# Mutations in a minibinder against 4-amino-4-deoxychorismate lyase

The target was 4-amino-4-deoxychorismate lyase from Ekhidna.

Target sequence: MRFIESILFKDGVYKNLSIHQERMDDVFKKYAPGNNSHALIRILPDLKMEGTYKVRLVYDMDTEDVEYDIEFAEYQPRQIKTLQVVHSKPFDYSMKFEDRTKINKLVKSSNADDIIIAIDNHITDGSYFNLAFWNGVEWLTPDTPLLKGVKRTQLMQEGKIKETTIQISDLNAFEKVSLINAMIGLGELELPISAIEIPKTGG

Starting minibinder sequence: MKLTDEERDEKVLEAFEKMKKKVRELNEEEGKKLVPSLRFEPNPDGKYVNFEILISEDLEEVEEFLKEDE

Predicted starting complex, target first:
């Protein structure tokens, strides 16, 4: 079973490394409880590169010794202008599995630039991001994420976003949505609520 | 005498910068979406790291890499 951490590397600095470490520690606690997770600061190379990179760490829990693969690529943000709400039955993505088969199938079911996954009428995540919604006063994030993302965790710790129950029927009461992940901060990629298509369920 | 870790890293980064420049020029001239990357297999003791410079033409694989940010 393989897992991923996607880490922002900017001008020689790995961002949010302690939160990435906590997520990796949780995976070891659940799937390899007899082993300690390795310190990311020790396994990540100390490179003096200018610019913004995505660092993909893949680790394999099925080997006797945990094996790591680390890849740097220049960060090229994807442009997203439209989102579509897609319904799904419950599935487990509480850890950042390398296997994204279920999520990828949901994405392929839509012609929008990306999706918002709804489970039991509750808003969860997009395909590779958490969501924060602006109500005119504050940023609110679903209390039902599929994955507790690194940026979501940071922003909650800083008090910049707050959890609340958000159902599909609540969406039109918000003004805009911010897409957030390890590479994208609050407000960096925003869409008006009108950019979210909500298909009619009966037809 | 072997390179120090710092000297090795400098040579690796120089090679990667040259590759990024060439890939950028090819993408602009040919209309391609090649993605250069720098890959490491870490040594847990931190004394030696193997590396590779990769160029990906697999658009599906590149798109998945970009979508793994959370």
């Amino acid at each position: 079973m393989r897992f991923i951490e996607s880490i922002l590397f900017k001008d020689g600095v790995y961002k949010n490394l302690s939160i990435h470490q906590e997520r990796m520690d949780d995976v070891f606690k659940k799937y390899a409880p007899g082993n300690n997770s390795h310190a990311l600061i020790r396994i990540l190379p100390d490179l003096k590169m200018e610019g913004t990179y995505k660092v993909r760490l893949v680790y394999d829990m099925d080997t006797e010794d945990v094996e790591y693969d680390i890849e740097f690529a220049e960060y090229q943000p994807r442009q997203i202008k439209t989102l579509q709400v897609v319904h799904s039955k419950p599935f487990d993505y509480s850890m950042k599995f390398e296997d994204r088969t279920k999520i990828n199938k949901l994405v392929k079911s839509s012609n929008a630039d990306d999706i918002i996954i709804a489970i039991d009428n509750h808003i969860t995540d997009g395909s590779y991001f958490n969501l924060a919604f602006w109500n005119g006063v504050e940023w609110l994030t679903p209390d039902t994420p599929l994955l507790k993302g690194v940026k979501r965790t940071q922003l909650m710790q800083e008090g910049k976003i707050k959890e609340t129950t958000i159902q599909i029927s609540d969406l039109n009461a918000f003004e805009k949505v911010s897409l957030i992940n390890a590479m994208i901060g609050l407000g960096e990629l925003e869409l008006p609520i009108s950019a979210i298509e909500i298909p009619k369920t009966g037809g | 005498m072997k390179l120090t870790d710092e000297e090795r890293d400098e040579k690796v980064l120089e090679a990667f910068e040259k590759m990024k420049k060439k890939v950028r020029e090819l993408n602009e001239e040919e209309g391609k979406k090649l993605v250069p990357s720098l890959r490491f297999e870490p040594n847990p003791d931190g004394k030696y790291v193997n590396f590779e410079i990769l160029i990906s033409e697999d658009l599906e694989e590149v798109e998945e890499f970009l979508k793994e940010d959370e």

All structures and binding effects described here were predicted by computation, and none was measured.

## P42V

Pro42, in the binder's first strand, rested against target Ile43, Tyr68 and Ile70. With valine there, the mutant ranked higher and became the working design. Val42 still met Ile43 and Ile70 and formed a backbone hydrogen bond with Tyr68. Proline lacks an amide hydrogen, so its replacement probably extended the pairing between binder and target strands while keeping a nonpolar side chain.

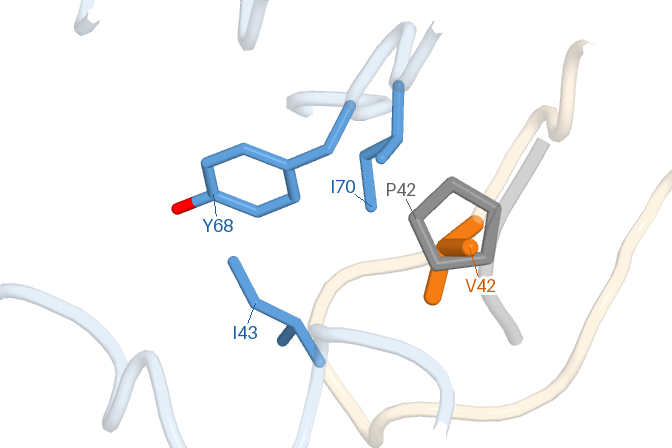
P42V beside target Ile43, Tyr68 and Ile70, with the old side chain gray, the new one orange and target residues blue. Here and below, any dashes link polar atoms that lie close in one sampled model; the text goes by what most predictions agree on, which may be fewer bonds.

## D69S

In the binder's C-terminal tail, Asp69 only grazed target Ser6, Lys54 and Lys96. Serine left the ranking about the same and was not kept. It hydrogen-bonded to target Lys54, touched Asn181 and paired with the backbone of Ala182, but these contacts brought no evident benefit.

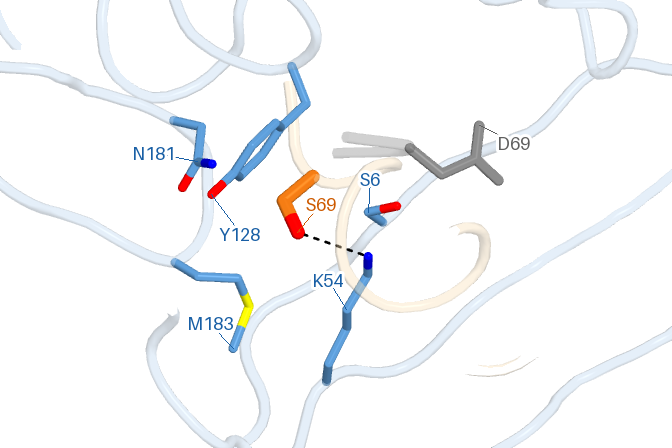
D69S near target Ser6, Lys54 and Asn181, with the old binder superimposed on the new pose.

## K20V, R39H, Y48I and L66F

Binder Lys20, in the first helix, hydrogen-bonded to target Tyr53 and touched Glu74, while strand residue Arg39 formed a salt bridge with target Asp69. Binder Tyr48 lay against target Pro45, and binder Leu66 brushed target Lys54. The combined mutant was predicted to bind more weakly.

Phe66 reached target Lys54, Glu74, Tyr75 and Gln76, and His39 hydrogen-bonded to target Glu71. However, the salt bridge disappeared, Val20 scarcely reached the target and Ile48 lost steady contact. The losses may have outweighed the gains, though no single mutation could be blamed.

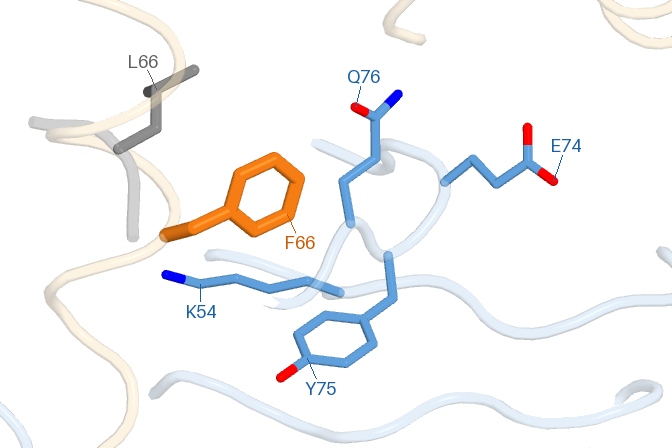
L66F among target Lys54, Glu74, Tyr75 and Gln76.

## E70N

The binder's last residue, Glu70, leaned on target Tyr128. The predicted effect of asparagine was neutral, and the working design was unchanged. Asn70 hydrogen-bonded through its backbone to target Arg23 and Tyr128 and also lay against Phe129, Leu147 and Asn181. The contacts did not explain why this fuller fit gave no advantage.

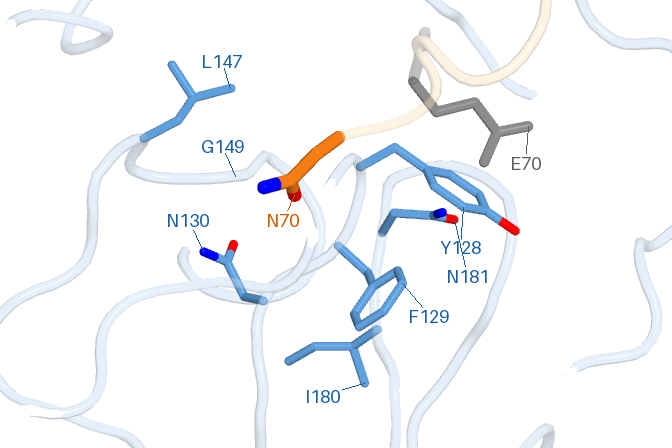
E70N near target Tyr128, Phe129, Leu147 and Asn181, with the old binder overlaid on the new pose.

## L38W

Leu38 in the binder's strand paired through its backbone with target Phe72. The tryptophan mutant ranked far lower. That pairing survived, and binder Phe40 gained contact with target Ile70, but binder Leu13 parted from target Leu47. The bulky indole may have disturbed how helix and strand sat together, although the contact changes were modest for so large a drop.

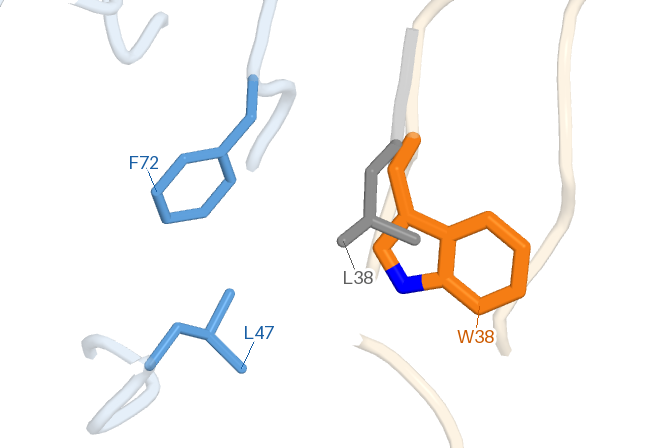
L38W beside target Leu47 and Phe72.

## S37K, F40M, Y48I and E70N

On the binder's strand, Ser37 hydrogen-bonded to target Glu71, and Phe40 covered target Pro45, Leu47 and Phe72. Binder Tyr48 and Glu70 touched target Pro45 and Tyr128, respectively. This mutant ranked about level with the working design and was set aside.

Lys37 formed a salt bridge with target Glu71, Ile48 touched target Pro45, and Asn70 repeated its earlier contacts. Met40 kept phenylalanine's partners, suggesting that a flexible hydrophobic side chain could serve this patch.

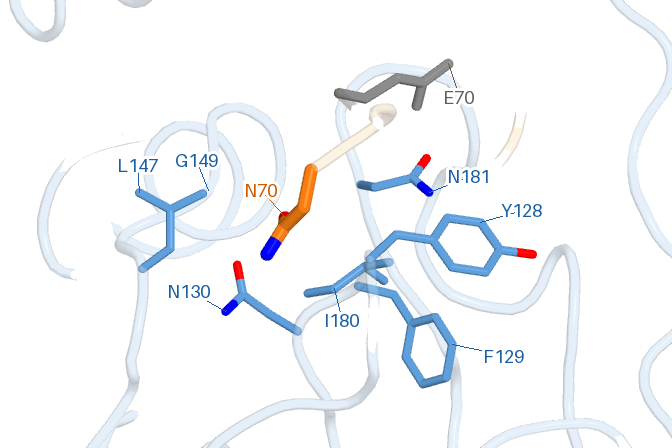
E70N near target Tyr128, Phe129 and Asn181, with the old binder placed on the new pose.

## V42E

Binder Val42 sat against target Ile43 and Ile70 and paired with the backbone of Tyr68. Glutamate had a negative predicted effect. The backbone bond and the Ile70 contact remained, but the Ile43 contact was lost, as was that between binder Tyr48 and target Pro45. Beyond strand pairing, this site apparently preferred a nonpolar side chain to a charge beside the isoleucines.

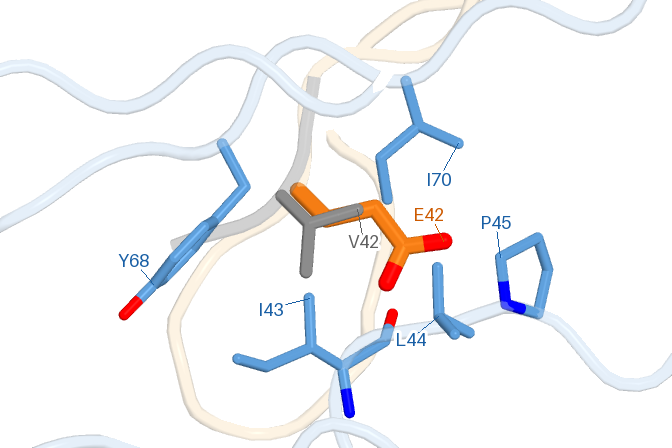
V42E with target Ile43, Pro45, Tyr68 and Ile70.

## E6V, K20R, F40Y and E64Y

In the binder's helices, Glu6 skimmed target Lys48, Lys20 met target Tyr53 and Glu74, and Glu64 had no lasting partner. Binder Phe40 occupied the target's Pro45, Leu47 and Phe72 patch. Together the mutations lowered the ranking.

Arg20 kept the hydrogen bond to Tyr53 and added a salt bridge with Glu74, while Val6 and Tyr64 made no stable contact. Both Tyr40 and binder Leu13 lost target Leu47. An added hydroxyl may have suited this nonpolar patch poorly, but F40Y was not tested alone.

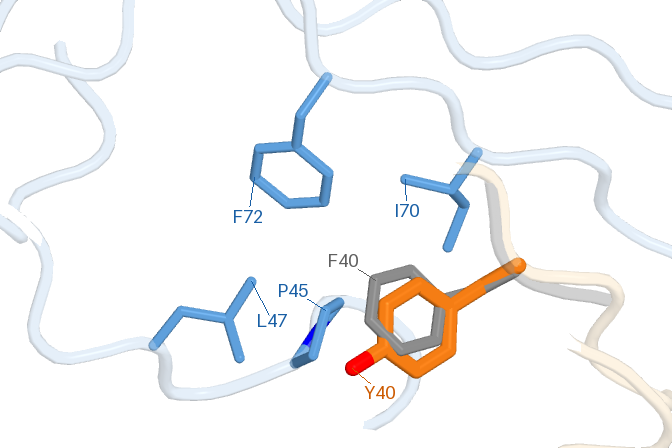
F40Y against target Pro45, Leu47, Ile70 and Phe72.

## L13I, F40D, E68K and D69M

Binder Leu13 contacted target Leu47, Lys48 and Met49, sharing Leu47 with binder Phe40. The tail's Glu68 lightly touched target Arg100 and Tyr128, and its Asp69 grazed target Ser6, Lys54 and Lys96. The mutant was predicted to bind far more weakly.

It could not be placed reliably on the target, so its contacts were unknown. Plausibly, a carboxylate in the hydrophobic patch and the removal of acidic groups near basic target residues were both costly.

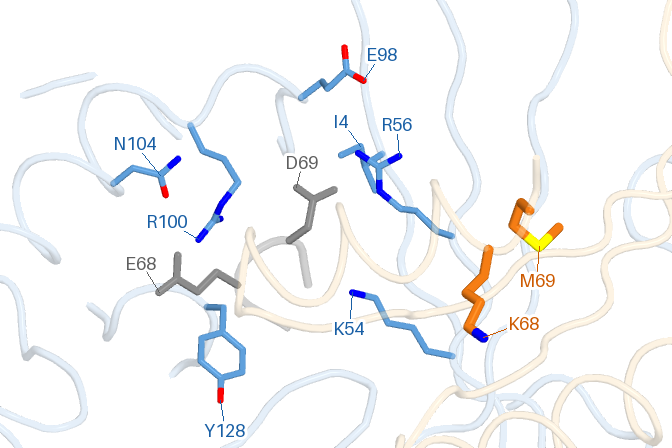
D69M and E68K near target Lys54, Arg56 and Arg100, with the mutant superimposed on the earlier design's pose.

## K67I

Lys67, at the start of the binder's tail, lay alongside target Arg78. Isoleucine made little difference to the ranking and was not adopted. The pose shifted, and Ile67 found no consistent partner. Losing a contact may have been offset by removing a positive charge near the arginine.

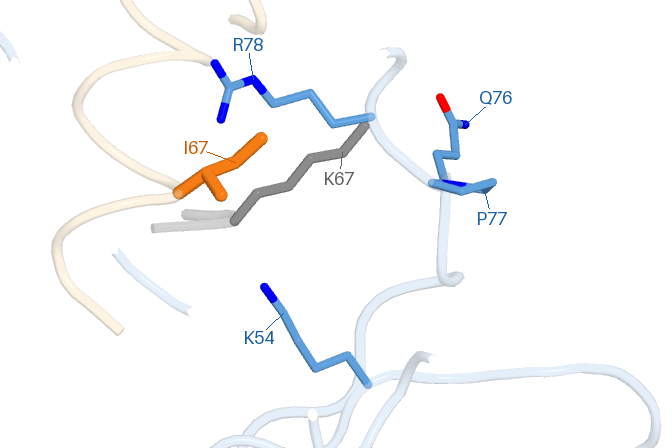
K67I near target Lys54, Gln76, Pro77 and Arg78.

## L13Y, R39V, Y48F and F65Y

Binder Leu13 touched target Leu47, Lys48 and Met49, binder Arg39 met target Asp69 and Glu71, and binder Tyr48 rested on target Pro45. Phe65, in the binder's second helix, had no regular contact. The predicted effect of replacing all four was negative.

Tyr65 gained a backbone hydrogen bond to target Lys54 and contact with Arg56. However, Tyr13 lost target Leu47, Val39 lost target Asp69, and Phe48 left the interface. Poorer coverage of Leu47 was again a possible cause, though not an isolated one.

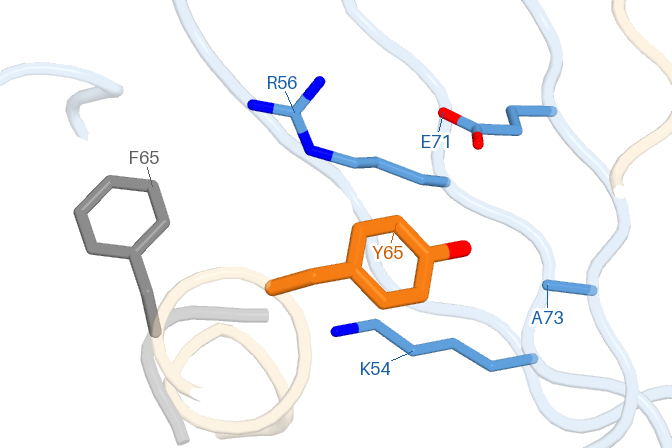
F65Y near target Lys54, Arg56, Glu71 and Ala73, with the old binder overlaid on the new pose.

## L13V, D45E, E68D and E70N

Binder Leu13 spanned target Leu47 to Met49, and loop residue Asp45 brushed target Arg42. In the tail, Glu68 only skimmed target Arg100 and Tyr128, and Glu70 leaned on that tyrosine. This mutant was predicted to bind more tightly, and all four mutations entered the working design.

Val13 retained target Leu47 and Met49, while Glu45 stayed peripheral. Asp68 formed salt bridges with target Lys54 and Arg56, hydrogen-bonded to Ser6 and Lys96, and touched Ile4. Asn70 added a hydrogen bond with target Asn130 to its previously seen contacts. A better seated tail was one plausible explanation, but E70N alone had been neutral, and the other mutations' contributions could not be separated.

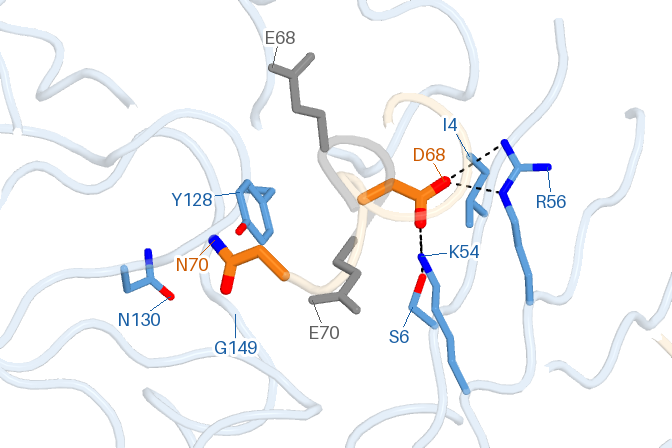
E70N and E68D near target Ser6, Lys54, Arg56, Tyr128 and Asn130, with the old binder placed on the new pose.

## F16V, E41K, N43Q and F65A

Binder Phe16 rested on target Met49, while binder Glu41 and Asn43 made only glancing contact around target Tyr68. Binder Phe65 now lay against target Arg56 and Glu71, its backbone hydrogen-bonded to Lys54. The mutant ranked lower than the new working design.

Lys41 formed a salt bridge with target Asp69, which binder Arg39 released, and Gln43 hydrogen-bonded to target Glu67. Val16 still reached Met49, but Ala65 disengaged. Removing two aromatic rings may have cost more than the new polar contacts returned.

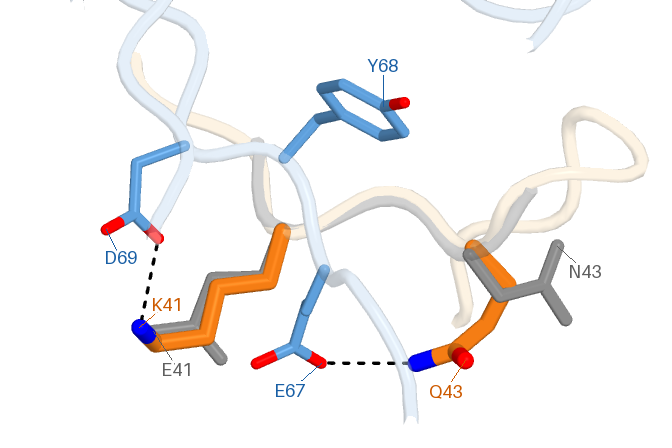
E41K and N43Q opposite target Glu67, Tyr68 and Asp69.

## V13E, S37G, P44Q and D68E

Binder Val13 touched target Leu47 and Met49, binder Ser37 hydrogen-bonded to target Glu71, and loop residue Pro44 met target His38. The tail's Asp68 bridged target Lys54 and Arg56. The predicted effect was strongly negative.

Glu13 hydrogen-bonded to the backbone of target Lys48 but lost Met49, and Gly37 lost target Glu71. Gln44 still met His38, while Glu68 kept its salt bridge only with Arg56. A charge beside hydrophobic residues and a flexible glycine in the strand were both likely liabilities.

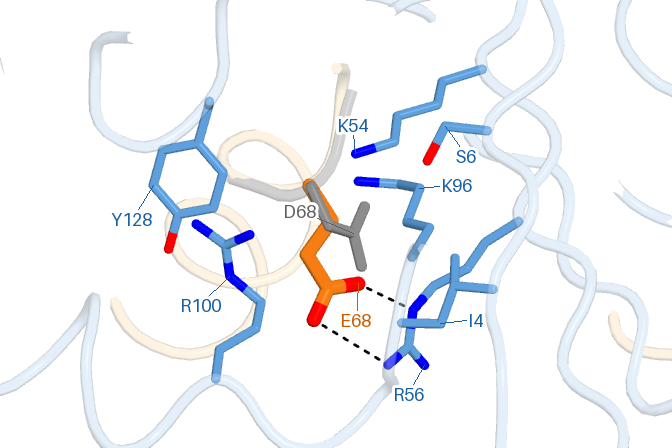
D68E among target Ile4, Ser6, Lys54 and Arg56.

## R39H, F40L, K67R and D68E

Binder Arg39 paired with target Asp69, and binder Phe40 covered target Pro45, Leu47 and Phe72. In the tail, Lys67 met target Arg78, Arg100 and Tyr128, and Asp68 bridged target Lys54 and Arg56. The ranking was essentially unchanged, and the working design stood.

His39 touched only target Glu71, Leu40 kept target Pro45 and its strand pairing, and Glu68 again lacked the Lys54 bridge. Arg67 gained a salt bridge with target Asp114. Either such gains compensated, or the lost contacts mattered little.

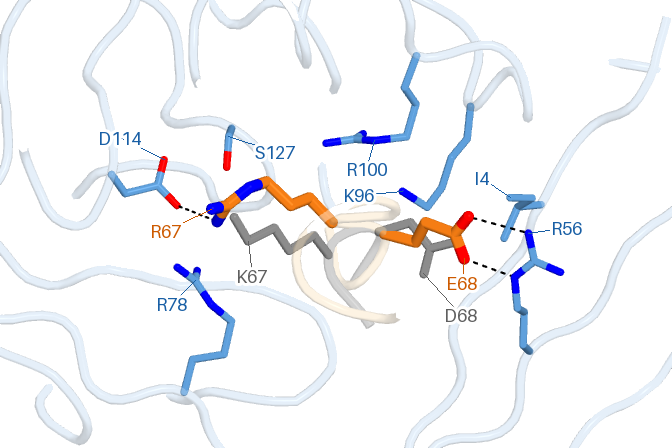
D68E and K67R with target Arg56, Arg78, Arg100 and Asp114.

## D9N

Asp9, in the binder's first helix, contacted target Leu47. The asparagine mutant was predicted to bind about as tightly and was not retained. Its amide added a hydrogen bond to the backbone of target Asp46, and the Leu47 contact persisted. The new bond may merely have replaced one with water.

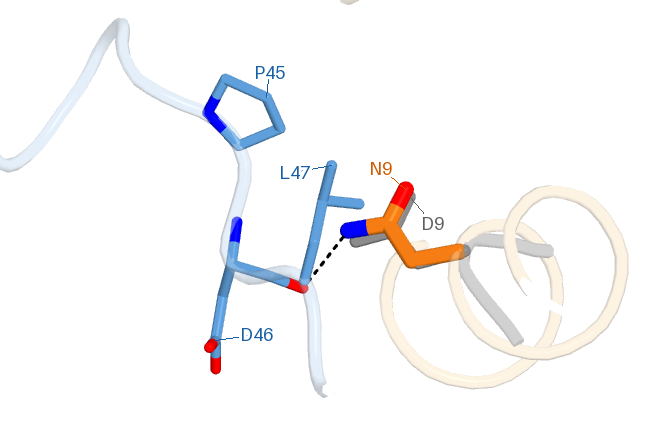
D9N beside target Pro45, Asp46 and Leu47.

## K20I

Binder Lys20 hydrogen-bonded to target Tyr53 and lay against Glu74. Isoleucine had no appreciable predicted effect, so lysine stayed. Ile20 touched both residues without the hydrogen bond, and binder Arg24 formed a salt bridge with target Glu74. Lysine's charge therefore seemed dispensable, perhaps because the arginine stood in.

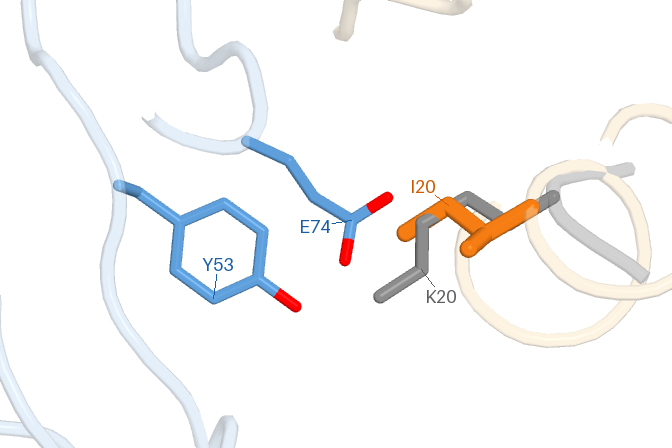
K20I beside target Tyr53 and Glu74.

## The final design and the target's preferences

The best design carried P42V, L13V, D45E, E68D and E70N. It ranked far higher than the starting design, and its interface was predicted with confidence.

Final sequence: MKLTDEERDEKVVEAFEKMKKKVRELNEEEGKKLVPSLRFEVNPEGKYVNFEILISEDLEEVEEFLKDDN

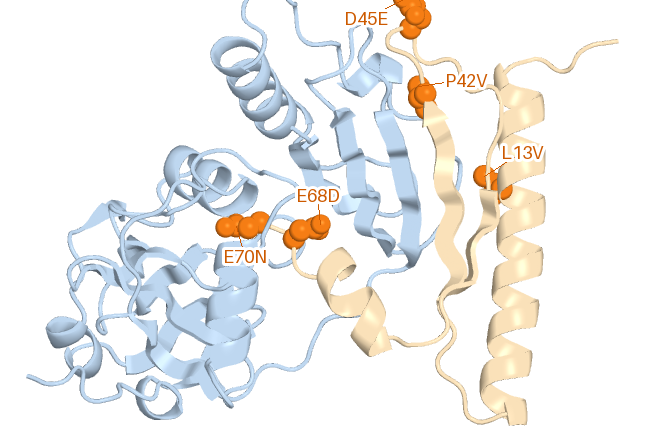
The final complex, with the target pale blue, the binder pale orange and side chains that differ from the start as orange spheres.

The predictions favored a binder strand whose positions 38, 40 and 42 paired with the backbones of target Phe72, Ile70 and Tyr68. The clearest preference was at 42, where valine surpassed both proline and glutamate. Position 38 strongly favored leucine over tryptophan. At 40, hydrophobic phenylalanine, methionine and leucine appeared acceptable, whereas tyrosine and aspartate occurred only in combinations that ranked lower.

Binder position 13 appeared to suit an aliphatic side chain against target Leu47 and Met49, and every mutant that lost its Leu47 contact ranked lower. In the tail, the favored arrangement placed an acidic residue at 68 by target Lys54 and Arg56, with Asn70 by target Tyr128 and Asn130. Single mutations at binder positions 9, 20, 67, 69 and 70 were neutral, even when they added hydrogen bonds.

On the weaker evidence of combined mutations, the predictions discouraged charges at binder positions 13 and 40, glycine at 37, small replacements for Phe16 and Phe65, and removal of the acidic pair at 68 and 69.